How does a small protein grip a surface where greasy side chains lie among charged arginines and exposed backbone? It has to cover the nonpolar patches while giving the polar groups partners in place of water. That is the problem posed by this site on the HIRAN domain-containing protein of Corynebacterium hindlerae.

Target sequence: MHIYQVNQSDRFEVIIVGDEFCAETVSLIQSDQFWVALIPEPDHPEDSHAVSVRFRGQCIGYLSAYRAHQYLPEILAIIASGRVPFVRAAMTKLSPTSQDIYLALPQPGLLLRGDIPPAHPGFRPPPMFGRPLMA

Starting minibinder, 94 residues: MVKISLLRLSSFSSSERRELMLFVLKELRESYPDNPEGKRMVEKAKKYLKAGDEENVIFVLIRVLSEFYGASEEEAWTIVYLYVEAFAKRLKKR

The two are predicted to dock like this:
């Protein structure tokens, strides 16, 4: 798997949801700004379009359902190329147990910084990103 | 420094952890074939694995991603975690 830093906005404007349920992992964040991965969860029992937000691989929240639907086509294209989409995040503590976490995501349709190189021959997506390709 | 305990390797048996390390080393070698120093580091990690030094296997993987492929610490540990997660899902299918 290769790292792909998506096109970054100058502003941290896209808030994540569900971070209040990820207190243990959020407590590991020691800086105001940091890298997160955007990982689809197609096997999510409540929403097959769910996109998790990952700090050091562990979930710290999700894109809202509305935002997930907007970004998912580009996220899936990056993943299909054998790459993991990363974006900058910023955290503001509101209380000892509460925070806002914003992503520097540009407008939908602008995540790609140019052409994505084709997947390496023989690459297959890991099972966590969806159904395996048929053999 | 990020602790290896974050990968939750204790949930695997000894033989499963060895299989996981071989899986991740294979995936890393195939994903990053064009770097001779990366290849050398992967071979060094195989020696750590033979010696049972799982911690140094993981740190070699982090070092390859950060030193030869420009990953931040957060990005490198995310990639390693995703390999562990993929392996765990593979085991569930058995």
């Amino acid at each position: 798997m290769h790292i792909y830093q998506v096109n970054q906005s100058d502003r941290f404007e896209v808030i994540i949801v569900g971070d209040e349920f990820c207190a243990e992992t959020v407590s590991l964040i020691q800086s105001d700004q940091f890298w997160v991965a955007l990982i689809p969860e197609p096997d999510h029992p409540e929403d097959s379009h769910a996109v998790s937000v990952r700090f050091r691989g562990q979930c710290i929240g999700y894109l809202s359902a509305y935002r997930a639907h907007q970004y998912l086509p580009e996220i899936l294209a990056i993943i299909a190329s054998g790459r993991v989409p990363f974006v900058r995040a910023a955290m503001t503590k509101l209380s000892p147990t509460s925070q806002d976490i914003y992503l520097a995501l540009p407008q939908p349709g602008l995540l790609l910084r140019g052409d994505i190189p084709p997947a390496h021959p023989g690459f297959r997506p890991p099972p966590m990103f969806g159904r395996p390709l048929m053999a | 420094m990020v602790k290896i305990s974050l990968l939750r390797l204790s949930s695997f048996s000894s033989s499963e952890r060895r299989e996981l390390m071989l899986f991740v080393l294979k995936e890393l070698r195939e994903s990053y074939p064009d770097n001779p120093e990366g290849k050398r580091m992967v071979e060094k990690a195989k020696k750590y694995l033979k010696a049972g030094d799982e911690e140094n296997v993981i740190f070699v993987l982090i070092r390859v991603l950060s030193e030869f492929y420009g990953a931040s610490e957060e990005e490198a540990w995310t990639i390693v975690y995703l390999y562990v997660e993929a392996f765990a899902k593979r085991l569930k299918k058995r």

All structures and outcomes here are computed predictions, and none comes from an assay.

## Step 1: positions 75 and 81

Do glutamate 75 to glutamine and tyrosine 81 to tryptophan, both in the binder's fourth helix, give a gain in binding? No, they bring a large predicted loss.

Gln75 still rests against the target's Ile3, Trp35 and Phe86 but lacks glutamate's hydrogen bond to Gln5. Trp81 keeps target Gly57 and loses Gln58. Either swap could be responsible.

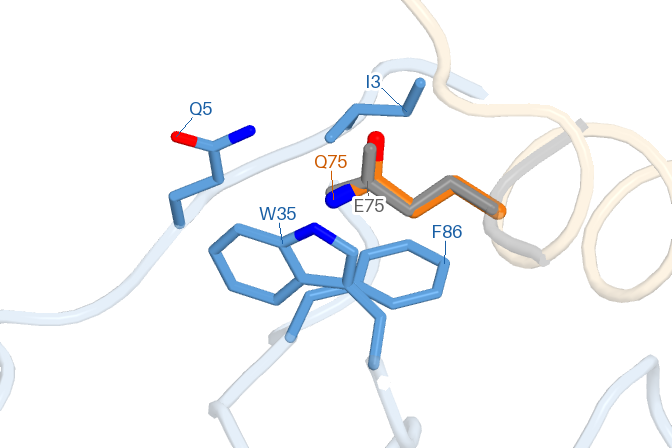
Glutamate 75 to glutamine, with the old side chain gray, the new one orange, and target Ile3, Gln5, Trp35 and Phe86 blue. Here and below, any dashes link polar atoms that lie close in one sampled model; the text goes by what most predictions agree on, which may be fewer bonds.

## Step 2: position 71

What does alanine 71 to serine do to binding? Predicted binding becomes much weaker.

Both versions of this loop residue only graze target Ile3, so the contacts do not explain the drop.

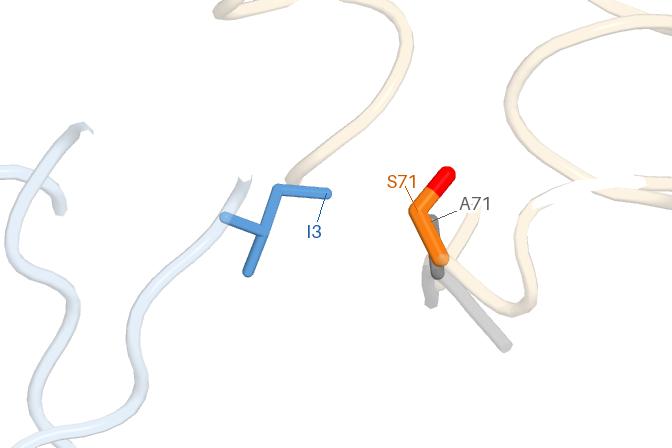
Alanine 71 to serine, beside target Ile3.

## Step 3: positions 74 and 85

Suppose you could order glutamate 74 to valine with glutamate 85 to tyrosine: would it bind better or worse than the best design so far? Far worse, by prediction.

On the fourth helix, Glu74 hydrogen-bonds to the backbone of target Trp35, and Glu85 forms a salt bridge with target Arg54. The variant cannot be placed reliably. Removing both carboxylates plausibly costs polar anchors, though their shares cannot be separated.

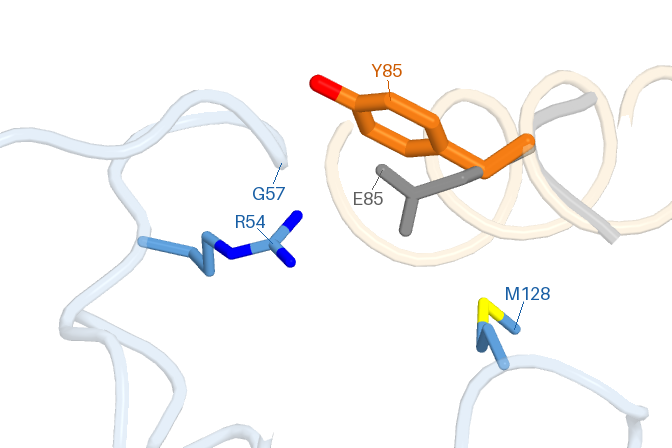
Glutamate 85 to tyrosine, laid onto the earlier pose, with target Arg54, Gly57 and Met128.

## Step 4: position 93

Does lysine 93 to phenylalanine weaken binding? Yes, it is predicted to.

Near the fourth helix's end, lysine brushes target Pro127, and phenylalanine brushes Gly130. Elsewhere, binder Ser31 and Tyr32 lose hydrogen bonds to the backbone of target Met1, for no evident local reason.

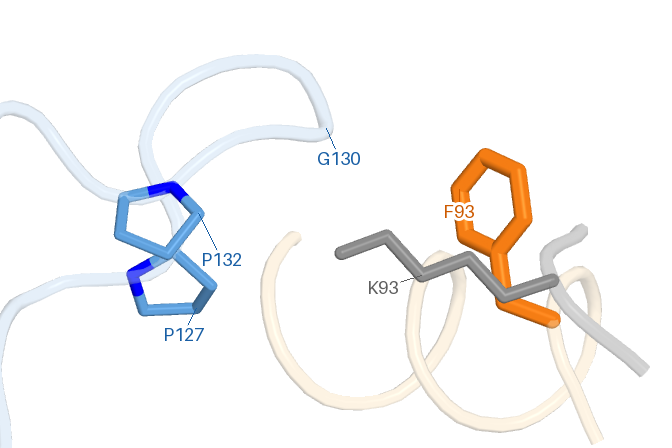
Lysine 93 to phenylalanine, with target Pro127, Gly130 and Pro132.

## Step 5: positions 6 and 83

Is the binder improved by leucine 6 to threonine with tyrosine 83 to phenylalanine? It appears not; modelled binding worsens greatly.

Loop position 6 makes little contact either way. On the fourth helix, Phe83 still touches target Met1 but has no hydroxyl to bond to its backbone. The binder shifts, and its Ser31 and Tyr32 lose their hydrogen bonds to the target. The missing hydroxyl is a plausible cause, though not an isolated one.

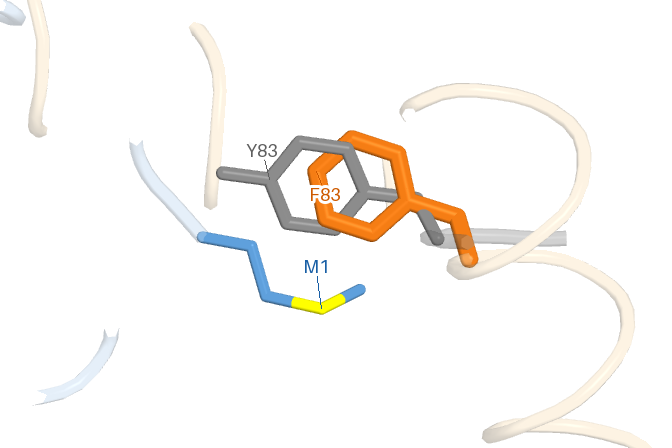
Tyrosine 83 to phenylalanine, beside target Met1.

## Step 6: position 85

Should glutamate 85 to glycine count as a gain in binding? No, the predicted loss is large.

Glycine has no side chain to pair with target Arg54 or lean on Met128, and no dependable bound arrangement emerges. Both replacements tried here remove the negative charge, suggesting that the salt bridge matters. Glycine may also loosen the helix.

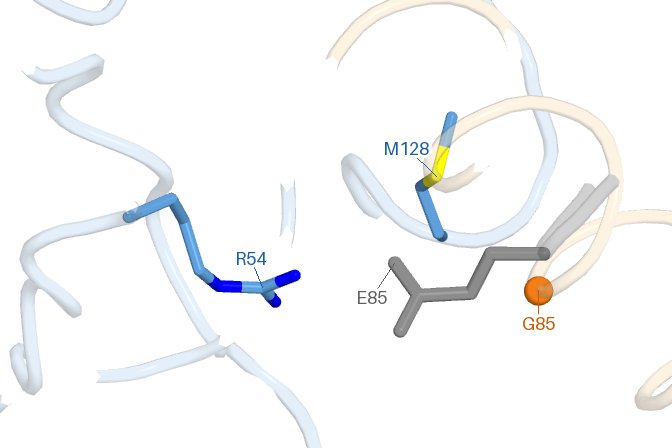
Glutamate 85 to glycine, laid onto the earlier pose, with target Arg54 and Met128.

## Step 7: positions 6 and 86

What follows from leucine 6 to phenylalanine with alanine 86 to isoleucine? Predicted binding becomes stronger, and both swaps are carried forward.

Where leucine hardly reaches the target, Phe6 lies against Leu28, Arg56 and Gln58, and its backbone hydrogen-bonds to Gln58. On the fourth helix, Ile86 adds target Pro126 and Phe129 to alanine's contact with Met128. Both larger side chains seem to fill spare room, and neither can take sole credit.

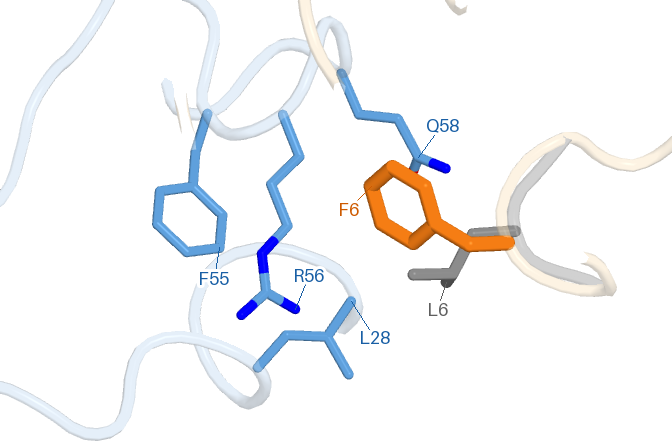
Leucine 6 to phenylalanine, with target Leu28, Phe55, Arg56 and Gln58.

## Step 8: position 81

Would tyrosine 81 to tryptophan alone bind better or worse than the best design so far? Worse; computed binding drops sharply.

Tyrosine sits against target Gly57 and Gln58, whereas tryptophan only skims that loop. Binder Phe6 also loses target Leu28 and Arg56, so in this design the bulkier ring may disturb its neighbours.

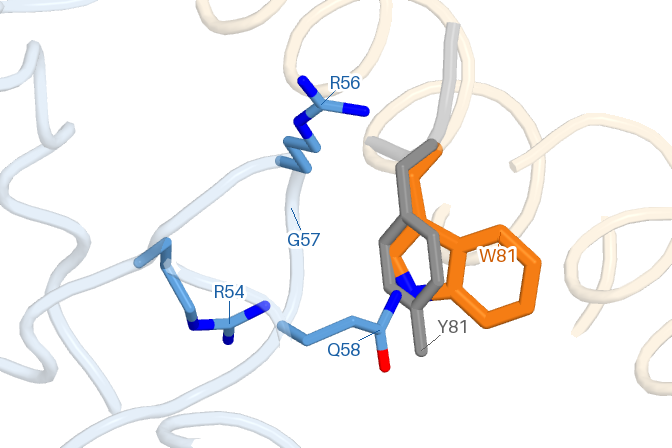
Tyrosine 81 to tryptophan, with target Arg54, Arg56, Gly57 and Gln58.

## Step 9: positions 6 and 77

Do phenylalanine 6 to serine and tryptophan 77 to glutamate weaken binding? Yes, greatly, in the prediction.

Glu77, on the fourth helix, gains a salt bridge to target Arg56, but binder Glu73 loses its own. Ser6 retains only a faint touch on target Gln58. The variant seems to trade one charge pair for another while surrendering the phenyl ring's packing.

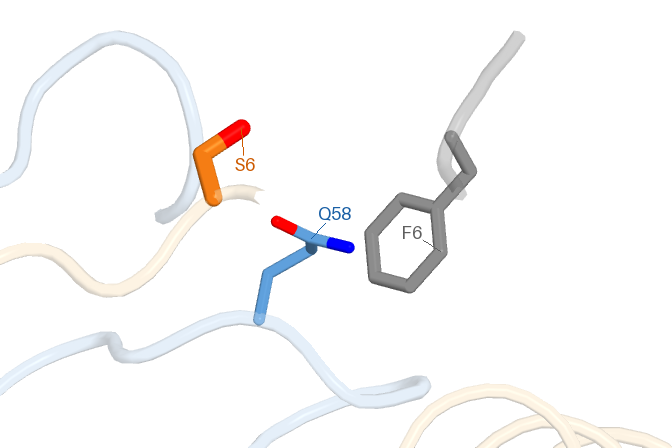
Phenylalanine 6 to serine near target Gln58, with the old binder laid onto the new pose.

## Step 10: positions 82 and 86

Is the binder improved by leucine 82 to alanine with isoleucine 86 to histidine? Apparently not; expected binding is far worse.

Leu82, also on the fourth helix, covers the target's nonpolar Ile39, Val84 and Phe129, next to the patch under binder Ile86. The variant has no trustworthy placement. Lost hydrophobic packing is a reasonable guess, since alanine is short and histidine more polar.

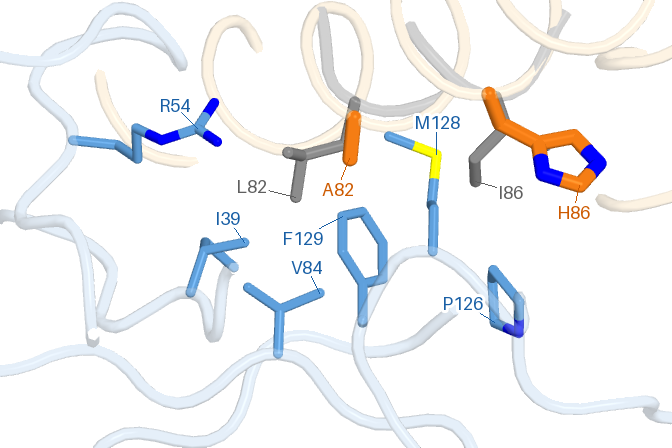
Leucine 82 to alanine and isoleucine 86 to histidine, laid onto the earlier pose, with target Ile39, Val84, Pro126, Met128 and Phe129.

## Step 11: position 86

Is isoleucine 86 to glutamine a gain-of-binding swap? No, it is predicted to be neutral, and isoleucine stays.

Glutamine gives up close packing on target Pro126, Met128 and Phe129, while binder Ile79 and Leu82 pick up target Met1, perhaps in compensation. Isoleucine's contacts thus look dispensable.

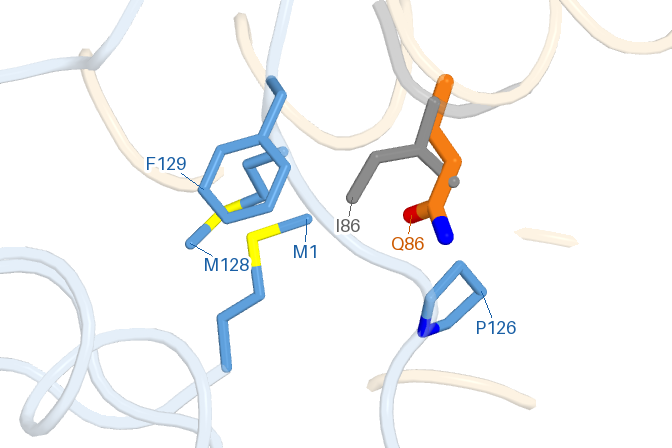
Isoleucine 86 to glutamine, with target Met1, Pro126, Met128 and Phe129.

## Step 12: position 74

What consequence does glutamate 74 to aspartate have? Essentially none for predicted binding, so glutamate remains.

The shorter acid leaves target Phe34, keeps Phe55, bonds to the Trp35 backbone and pairs with Arg56. These gains and losses may cancel.

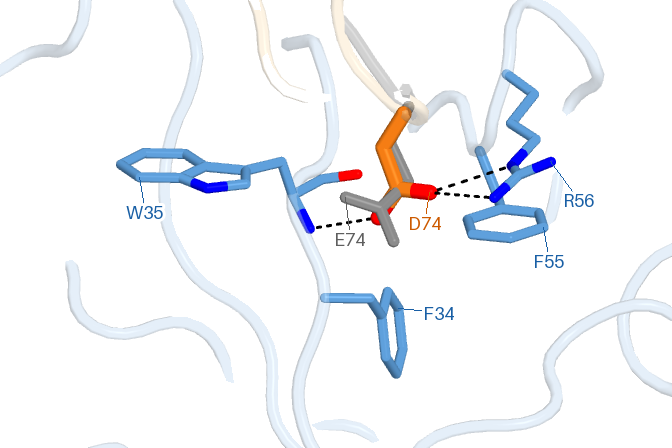
Glutamate 74 to aspartate, with target Phe34, Trp35, Phe55 and Arg56.

## Step 13: position 6

If you order phenylalanine 6 to tyrosine, should you expect better or worse binding? Better; predicted binding improves, and the swap is kept.

The ring holds its contacts with target Leu28, Arg56 and Gln58, and new hydrogen bonds reach the backbone of Phe55 and Arg56. The added hydroxyl probably helps by satisfying exposed backbone without sacrificing packing.

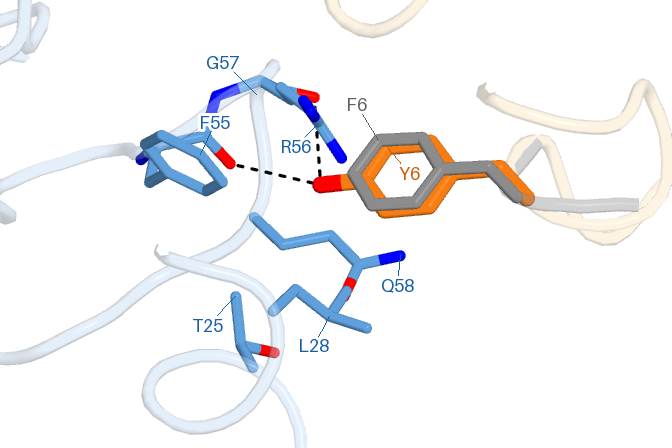
Phenylalanine 6 to tyrosine, with target Leu28, Phe55, Arg56 and Gln58.

## Step 14: positions 74 and 81

Does glutamate 74 to aspartate with tyrosine 81 to tryptophan weaken binding? Yes, modelled binding falls.

Asp74 again pairs with target Arg56, and Trp81 bonds to the backbone of target Gly57. However, binder Tyr6 loses its bonds to the Phe55 and Arg56 backbone and its packing against Arg56. That loss may outweigh the additions.

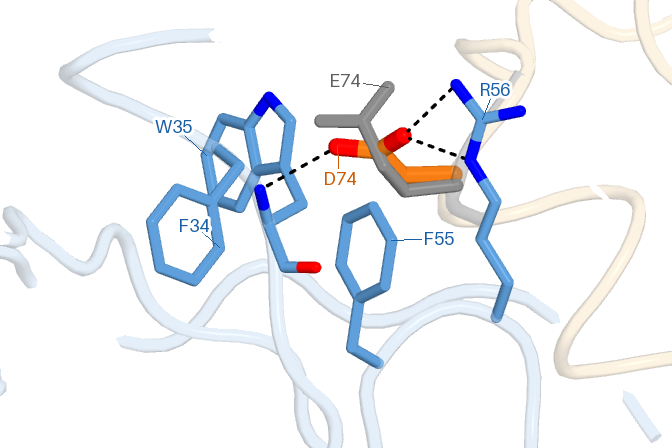
Glutamate 74 to aspartate, among target Phe34, Trp35, Phe55 and Arg56.

## Step 15: position 69

Is the binder improved by tyrosine 69 to glutamate? It appears so in the prediction, and the swap joins the best design so far.

Tyr69, on the third helix, has no lasting target contact. Glutamate settles against target His2 and Ile3, hydrogen-bonding to the histidine and the Ile3 backbone. The carboxylate likely supplies a new polar anchor at this strand. Meanwhile, binder Tyr6 loses target Leu28 but gains a hydrogen bond to Gln58.

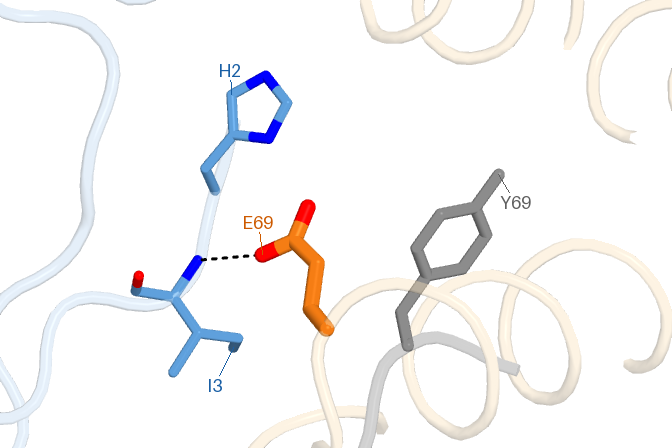
Tyrosine 69 to glutamate, with target His2 and Ile3.

## Step 16: position 81

Does tyrosine 81 to tryptophan give this design a gain in binding? No, predicted binding is about the same, so tyrosine stays.

Trp81 holds target Gly57 and Gln58 and bonds to the Gly57 backbone, while binder Glu69 loses its packing against target Ile3. Unlike in steps 8 and 14, binder position 6 keeps its contacts, which may explain the tolerance.

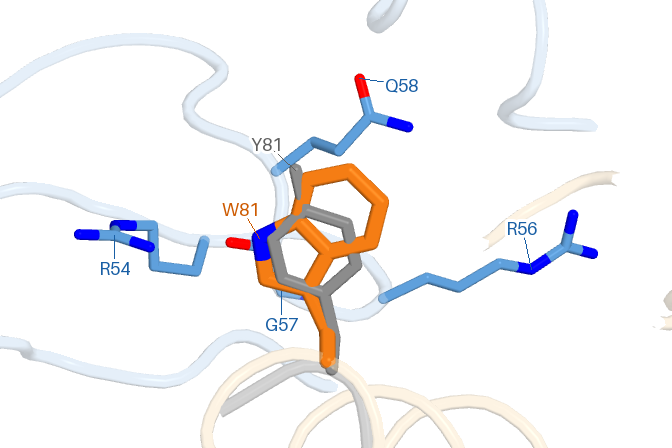
Tyrosine 81 to tryptophan, beside target Arg54, Arg56, Gly57 and Gln58.

## What the target wants

The best design overall comes from step 15 and is predicted to bind far better than the start. It carries leucine 6 to tyrosine, tyrosine 69 to glutamate and alanine 86 to isoleucine.

Final sequence: MVKISYLRLSSFSSSERRELMLFVLKELRESYPDNPEGKRMVEKAKKYLKAGDEENVIFVLIRVLSEFEGASEEEAWTIVYLYVEIFAKRLKKR

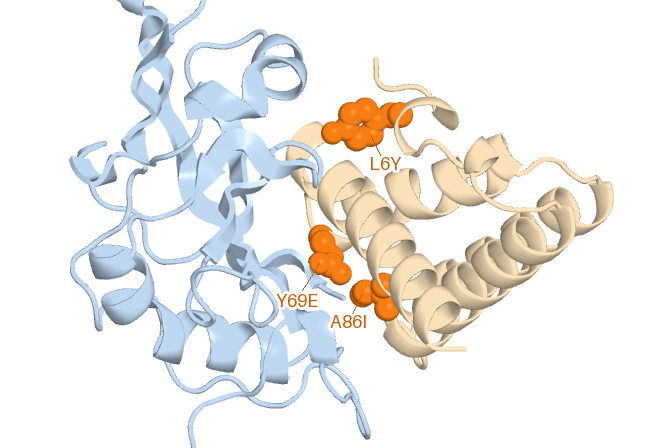
The final complex, with the target pale blue, the binder pale orange, and side chains that differ from the start as orange spheres.

The predictions favor an interface built on the binder's fourth helix, with nonpolar Ile79 and Leu82 covering the patch around target Val84. Acids flank them: Glu73 pairs with target Arg56, Glu85 with Arg54, and Glu75 bonds to Gln5. Binder position 74 accepts either acid as a single swap, and position 86 accepts isoleucine or glutamine.

They also favor side chains that both pack and bond to target backbone: binder Tyr6 at Phe55 and Arg56, Glu69 at Ile3, and probably Tyr83 at Met1.

They argue against removing the acid at binder position 85, serine at 71 and phenylalanine at 93. Small residues at 6 or 82 also look unfavorable, though they appear only in paired swaps. Tyrosine is the safer choice at 81, where tryptophan is at best neutral in predicted binding.